# A minibinder for an IrrE N-terminal-like domain protein

Let's begin with the surface the binder covers. Our target, an IrrE N-terminal-like domain-containing protein from Bacillaceae, presents an exposed strand edge, a hydrophobic patch running from its strands onto a neighbouring loop, and helices rich in glutamate. The 68-residue binder pairs its first strand with that edge and lays its second helix over the patch.

Here is the target: MHYNNLLEDYRDVTIKEKILEFGFKGLYMNGNIIIEKRLSTIEKGCILAEELGHHFKTVGNILDQGKVANVKQEKIARSWAHNKLLPLSCFIEAYHYGCTNRFEVADYLNVTEEFLQEALDRYIEKYGDYIFHEEIIIHLNPLNIIKRGLA

And here is the starting binder: MVHFRQEPGNGTPEERERSARMLAVVLRAEKGDRIAPDEPFVFDFGGLYDPEEIRQMARVIARAFFDD

In silico complex, binder last:
């Protein structure tokens, strides 16, 4: 599970679980991450990856804003999380395993469907609808993997 | 920086931004001595909240980080 692996890999970051109100899923401040205790382990992994993205990618490019101007920072942090949990090779593994739809891919990769779709949207924005990797074509919308030359 | 992610709601981007600005003001007013003056806030609101709800959210955040 991603959550346990992230906890082990980032022991130098303070990560705690608490019951949070108002639908808070994750909080971050100055190297301190708090995760909603009642989330599933799968969702905790996704949220922790995002908060770690804020930890590692929150630098000078937002310091002089002094206000809530946040779309760019959210994209940067989520991109870090997507690359961490869903490198492109994982989609190849999922389809070789036999996944045929987004739900099965998300389940196989131990992420929420929401997290998977956010990652796909980012990859589409960066790469377009197709990614070519050796003999494989990864179609990102809808998610599908095709061997080159087979149709 | 101070960040949170909230479960999605029905707020428009403008409503979410308004709630985020209000929380930043309240949090600085109530806990500004615990937060650096130039600390950026990146808040991922689900919707629009009234001032009393925002004040209560500030207390939740403060309790979570400061044990107050």
């Amino acid at each position: 599970m991603h959550y346990n692996n992230l906890l082990e890999d980032y022991r130098d970051v303070t990560i705690k679980e608490k019951i949070l109100e108002f639908g808070f899923k994750g909080l971050y401040m100055n190297g301190n991450i708090i995760i909603e205790k009642r989330l599933s382990t799968i969702e905790k992994g996704c949220i922790l990856a995002e908060e770690l993205g804020h930890h590692f990618k929150t630098v000078g490019n937002i310091l002089d804003q002094g206000k809530v101007a946040n779309v760019k920072q959210e994209k940067i942090a989520r991109s870090w999380a997507h690359n961490k949990l869903l490198p492109l090779s994982c989609f190849i593994e999922a389809y070789h395993y036999g996944c045929t739809n987004r739900f099965e891919v998300a389940d196989y990769l131990n992420v929420t469907e929401e997290f998977l779709q956010e990652a796909l949207d980012r990859y589409i924005e960066k790469y377009g609808d197709y990614i070519f990797h050796e003999e494989i074509i990864i179609h990102l919308n809808p998610l599908n993997i095709i061997k080159r030359g087979l149709a | 920086m101070v960040h949170f992610r909230q479960e999605p709601g029905n707020g428009t981007p403008e409503e979410r931004e308004r709630s985020a600005r209000m929380l930043a003001v309240v949090l600085r007013a109530e806990k500004g001595d615990r937060i650096a003056p130039d600390e950026p806030f990146v808040f991922d609101f689900g919707g629009l909240y009234d001032p009393e709800e925002i004040r209560q959210m500030a207390r939740v955040i403060a309790r979570a980080f400061f044990d107050d």

All structures and binding effects here are computed, not measured, and could be mistaken. Each trial makes substitutions in the template, meaning the best binder so far, and is compared with it.

1. We start with D44A and I61S. Asp44, on the binder's second strand, forms a salt bridge with target Arg78, close to Glu50 and Glu74. Ile61, on its second helix, rests against target Phe24. All told, this variant is predicted to bind far more weakly. It has no reliable placement on the target. Losing the salt bridge, the hydrophobic contact or both could be responsible.

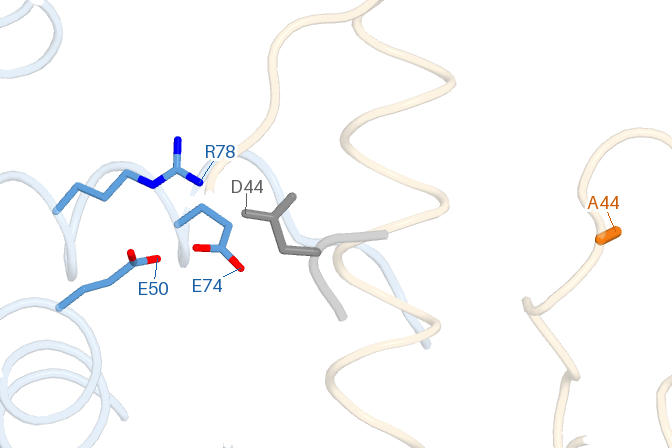
D44A laid onto the template's pose, with the old side chain gray, the new one orange, and target Glu50, Glu74 and Arg78 blue. Only one of the repeated predictions is pictured each time, with dashes for its possible hydrogen bonds; the text counts only contacts that most of the models share.

2. Next is F41D. Phe41, on the binder's second strand, only grazes target Lys67, Val68 and Asn70. The predicted change in binding is a large decrease. No convincing complex emerges. So little contact hardly explains that, and Phe41 may instead support the binder's own fold, where a charge would fit poorly.

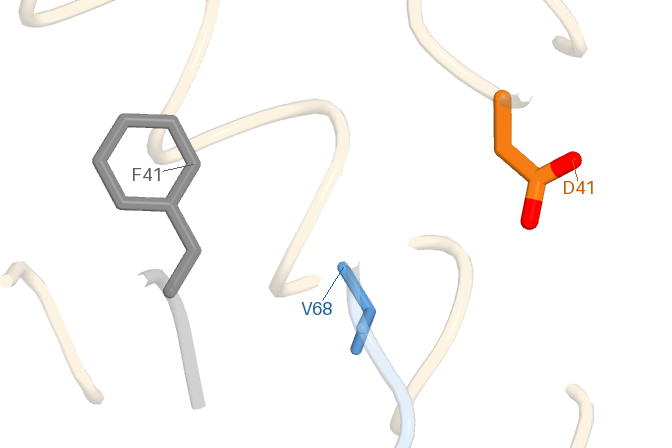
F41D laid onto the template's pose, beside target Val68.

3. Now take R5E with M57Q. Arg5, on the binder's first strand, pairs with the backbone of target Lys25 and Gly26, lies against Ile47, and forms salt bridges with Glu50, Glu114 and Glu118. Binder Met57, on the second helix, touches target Phe22 and Phe24. On this target, the model calls the pair a probable large impairment. The binder's position becomes uncertain. Putting an acid among acids is a plausible cause, though the more polar residue at 57 may contribute.

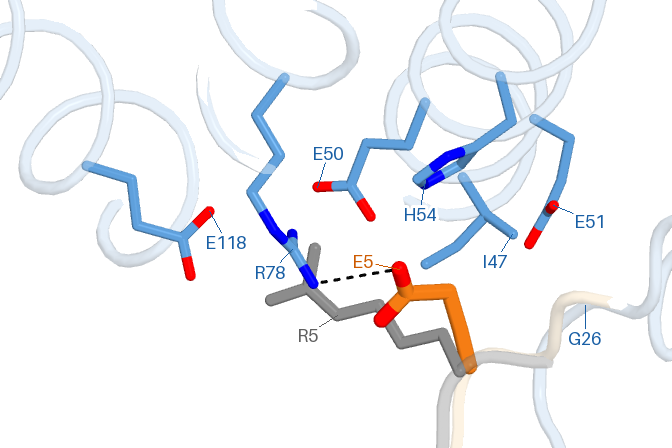
R5E among target residues including Ile47, Glu50, Arg78 and Glu118.

4. This trial combines M1R and F65I. The binder's opening residue, Met1, touches target Tyr28, His54 and Thr58. Its Phe65, on the second helix, nestles among target Leu27, Tyr28, Met29, Asn32 and Ile34. After these substitutions, the binder is expected to bind much more loosely. There is no trustworthy arrangement to inspect, and either change could disturb the packing.

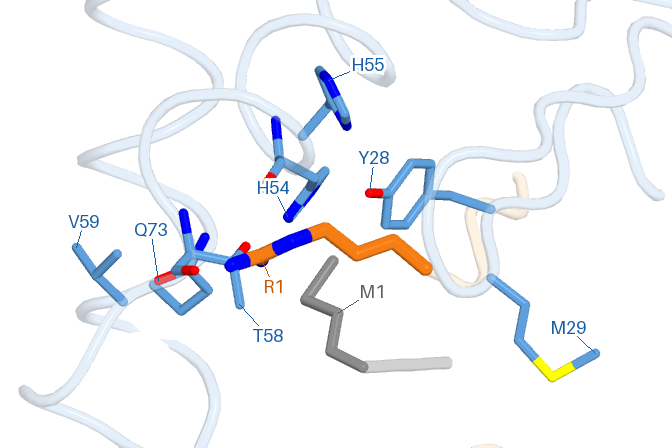
M1R laid onto the template's pose, with target residues including Tyr28, His54 and Thr58.

5. Here is F65I alone, replacing the ring that sits on the target's strands around Leu27 and Ile34. Modelling it suggests much poorer binding. Again the binder finds no dependable position. A shorter, branched side chain probably cannot cover the same surface. This substitution is enough to account for the previous result, leaving the effect of M1R unknown.

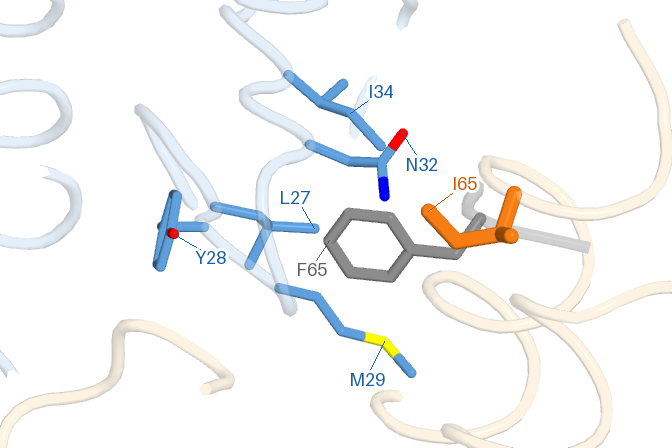
F65I with target Leu27, Tyr28, Met29, Asn32 and Ile34.

6. One step along the binder's helix comes F66M, where Phe66 leans on target Met29. Overall, the variant is predicted to bind more weakly. Its placement is too uncertain to give us contacts, but a flexible methionine may offer a less stable packing surface than the ring.

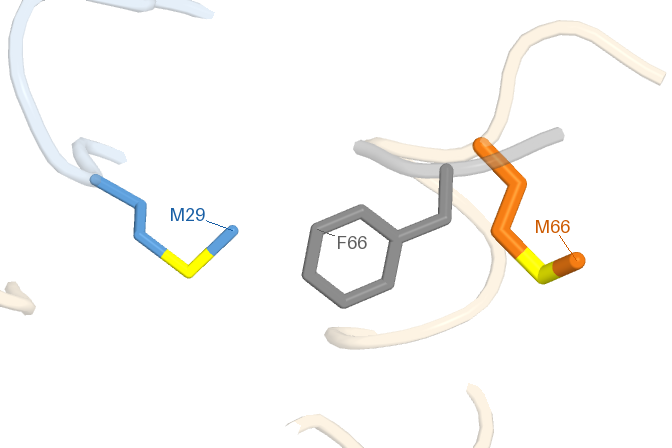
F66M beside target Met29.

7. We turn to P40E. Pro40, in the loop before the binder's second strand, touches target Ile62 and Leu63. The computed effect on binding is a decrease. The model cannot settle on a bound arrangement. Glutamate probably suits these hydrophobic neighbours poorly, and it may also loosen a loop that proline restrains.

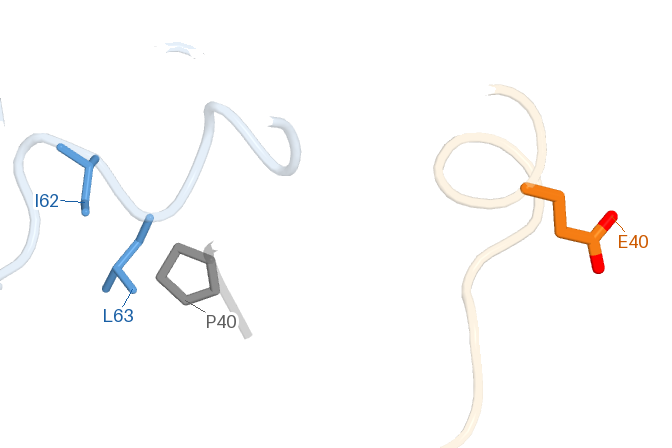
P40E laid onto the template's pose, near target Ile62 and Leu63.

8. Now consider K31L. Lys31, on the binder's first helix, has no consistent contact with the target. For K31L, the prediction is a probable large improvement. Leu31 lies against target Met29, so it plausibly extends the hydrophobic cover that binder Val2, Phe65 and Phe66 give that residue. K31L is carried forward in the new template.

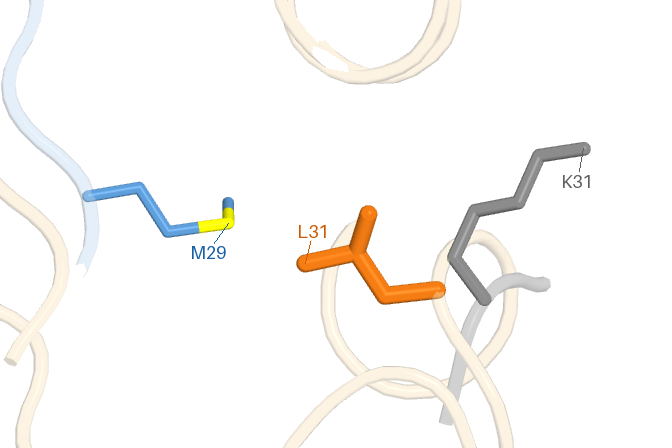
K31L beside target Met29.

9. Next comes H3E. His3, on the binder's first strand, pairs with the backbone of target Tyr28 and hydrogen-bonds to Glu51, His54 and Glu74. After H3E, the modelled binder likely binds more loosely. Glu3 keeps the backbone pairing and still touches target His54, but loses those side-chain hydrogen bonds and brings negative charge near Glu51 and Glu74. That seems to outweigh a new salt bridge between binder Glu7 and target Lys25.

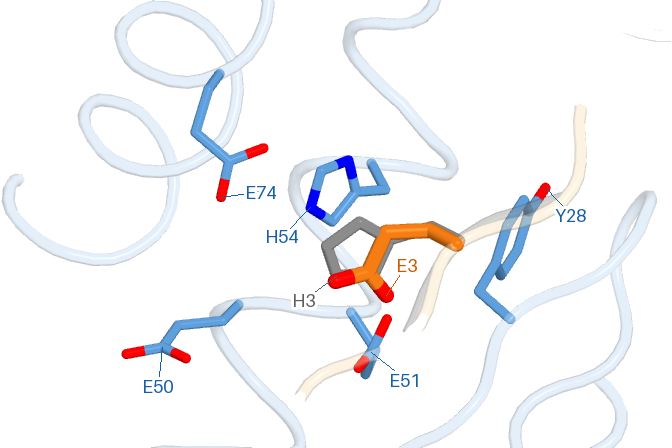
H3E with target Tyr28, Glu50, Glu51, His54 and Glu74.

10. Here R5E is paired with E7A. In this template, binder Arg5 forms salt bridges with target Glu50 and Glu118, while binder Glu7, in the following loop, touches target Gly23 and Lys25. The calculation suggests poorer binding. Both positions keep their backbone hydrogen bonds, but Glu5 now faces target Glu50 and Glu51, and Ala7 no longer reaches target Lys25. Charge repulsion is a likely contributor, although neither substitution is tested alone.

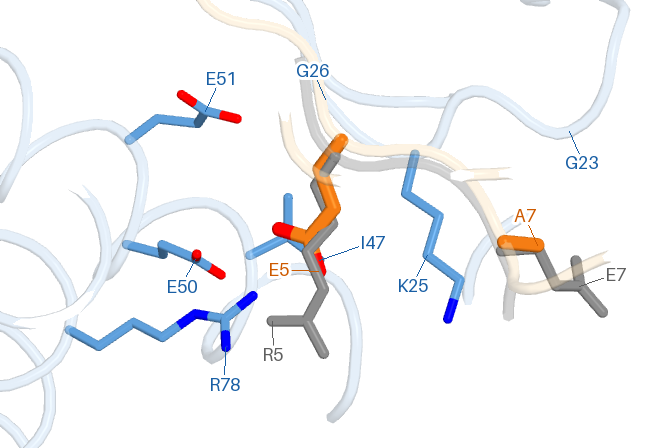
R5E and E7A with target residues including Gly23, Lys25, Glu50 and Glu51.

11. On the binder's second helix we have M57L, where Met57 contacts target Phe22 and Phe24. All told, the M57L variant is predicted to bind more weakly. Leu57 touches both rings too, so the local contacts don't explain the result. Elsewhere, binder Leu31 loses touch with target Met29, perhaps because the branched side chain shifts how the binder sits.

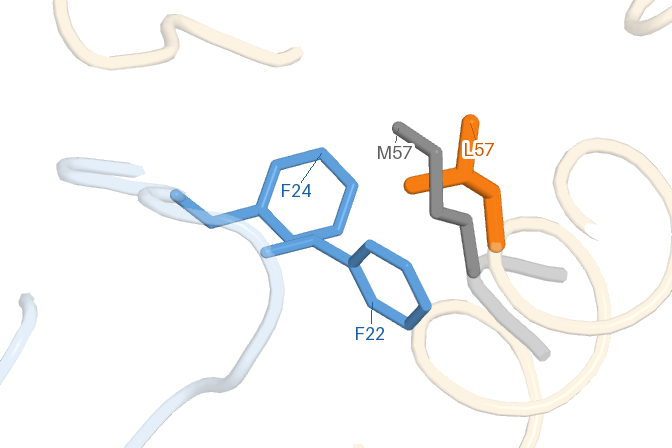
M57L with target Phe22 and Phe24.

12. Next door is Q56F, where binder Gln56 rests against target Phe22. The predicted change in binding is a decrease. Phe56 meets the same ring, with no evident benefit from pairing two aromatics. Meanwhile, binder Leu31 and Val42 lose their contacts with target Met29 and Asn70, respectively, so the added bulk may unsettle the fit farther away.

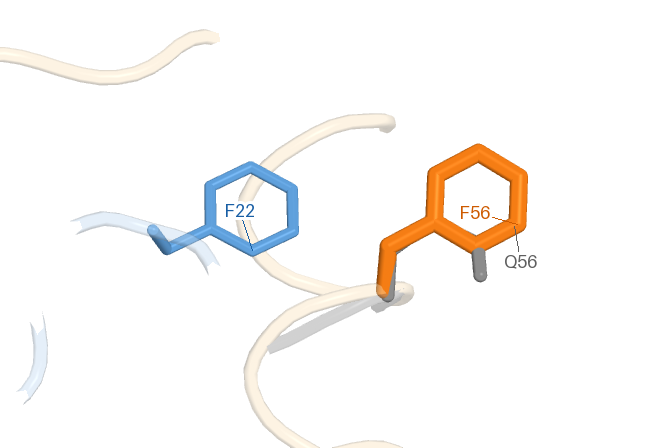
Q56F beside target Phe22.

13. Now take F4A with M22R. Phe4, on the binder's first strand, touches target Phe24 and Leu27, while Met22, on its first helix, makes no lasting target contact. On this target, the pair is modelled as a probable improvement. Ala4 keeps only the Phe24 contact, Arg22 has no steady partner either, and binder Arg5 gains contact with target Ile47. A smaller residue might let the strand settle, or added positive charge might suit the acidic target, but we cannot separate the two. Both substitutions join K31L in the template.

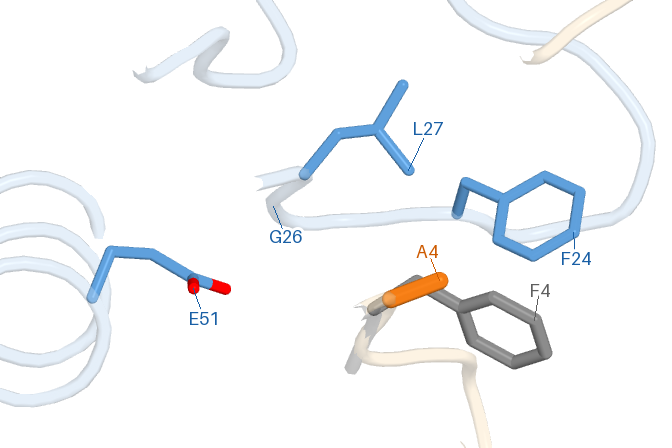
F4A with target Phe24, Gly26, Leu27 and Glu51.

14. With H3M we return to the binder histidine that hydrogen-bonds to target Glu51, His54 and Glu74. After this substitution, the binder is expected to bind far more loosely. Met3 keeps the backbone pairing and lies against target Tyr28 and His54, but the side-chain hydrogen bonds are gone. Packing apparently cannot replace them in this polar site.

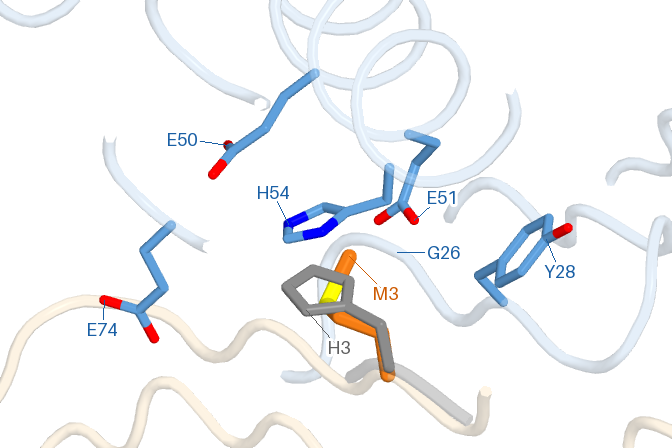
H3M with target residues including Tyr28, Glu51, His54 and Glu74.

15. R21Q and A24M both sit on the binder's first helix. Arg21 just brushes target Gly66, and Ala24 has no regular target contact. Modelling the pair suggests essentially unchanged binding. Gln21 skims target Lys67 and Met24 finds no stable partner, so these positions probably contribute little to the interface. Neither substitution is kept.

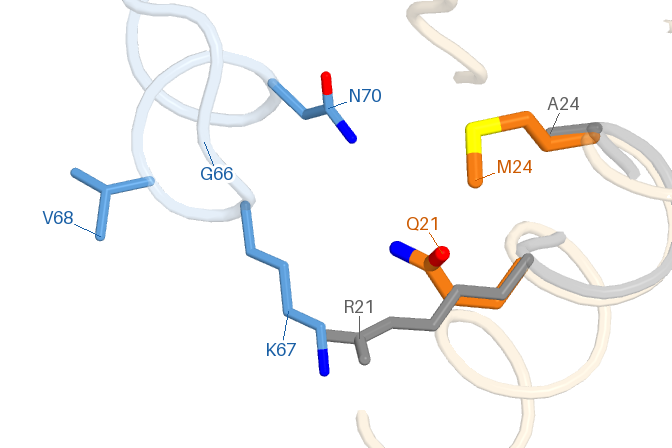
R21Q and A24M with target Gly66, Lys67, Val68 and Asn70.

16. This trial combines H3L and F66Y. Binder His3 hydrogen-bonds to target Glu51, His54 and Glu74, and binder Phe66 touches target Met29. Taken together, the variant is predicted to bind far more weakly. Leu3 keeps the backbone pairing and touches target Tyr28 and His54 without the side-chain hydrogen bonds, while Tyr66 still meets target Met29. The resemblance to H3M points toward the lost histidine, though a cost from tyrosine cannot be excluded.

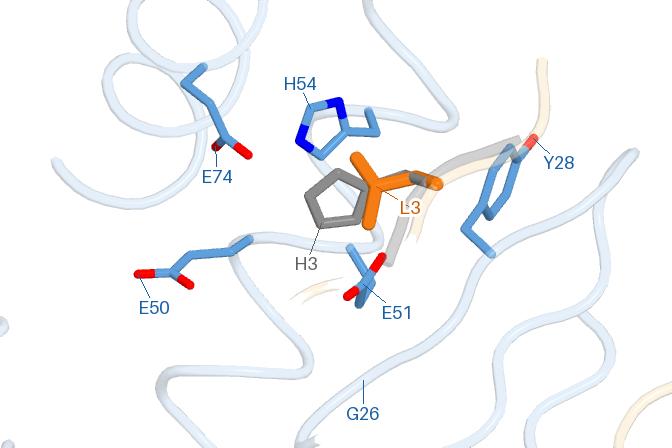
H3L with target residues including Tyr28, Glu51, His54 and Glu74.

The best design overall is therefore that of trial 13, carrying F4A, M22R and K31L. Its interface is modelled with confidence, and its predicted binding is far better than that of the starting binder.

Here is its sequence: MVHARQEPGNGTPEERERSARRLAVVLRAELGDRIAPDEPFVFDFGGLYDPEEIRQMARVIARAFFDD

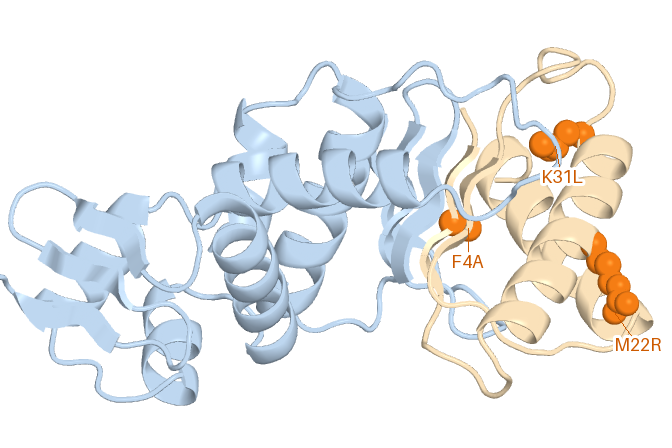
The whole final complex, with the target pale blue, the binder pale orange, and the side chains from F4A, M22R and K31L as orange spheres.

So what does this target want? The predictions favor a first strand that pairs with the target's backbone around Lys25 to Tyr28 and offers polar partners to its acidic helices. That means histidine at binder position 3, bonding to target Glu51, His54 and Glu74, and probably arginine at 5, reaching target Glu50 and Glu118. Position 4 can be as small as alanine, at least alongside binder Arg22.

Over the hydrophobic patch, they favor particular shapes: phenylalanine at binder positions 65 and 66, and methionine at 57 against target Phe22 and Phe24. Leucine is strongly preferred to lysine at 31, although its contact with target Met29 is not a steady feature of the final model, so packing may be only part of the reason. Binder Pro40 and Phe41 are worth keeping, as are Asp44 and Ile61, which are only tested together.

Finally, the predictions argue against acids facing the target's glutamates or replacing binder residues 40 and 41, against purely hydrophobic side chains at 3, and against phenylalanine at 56. Even swapping one hydrophobic residue for another, at 57, 65 or 66, carries a predicted cost.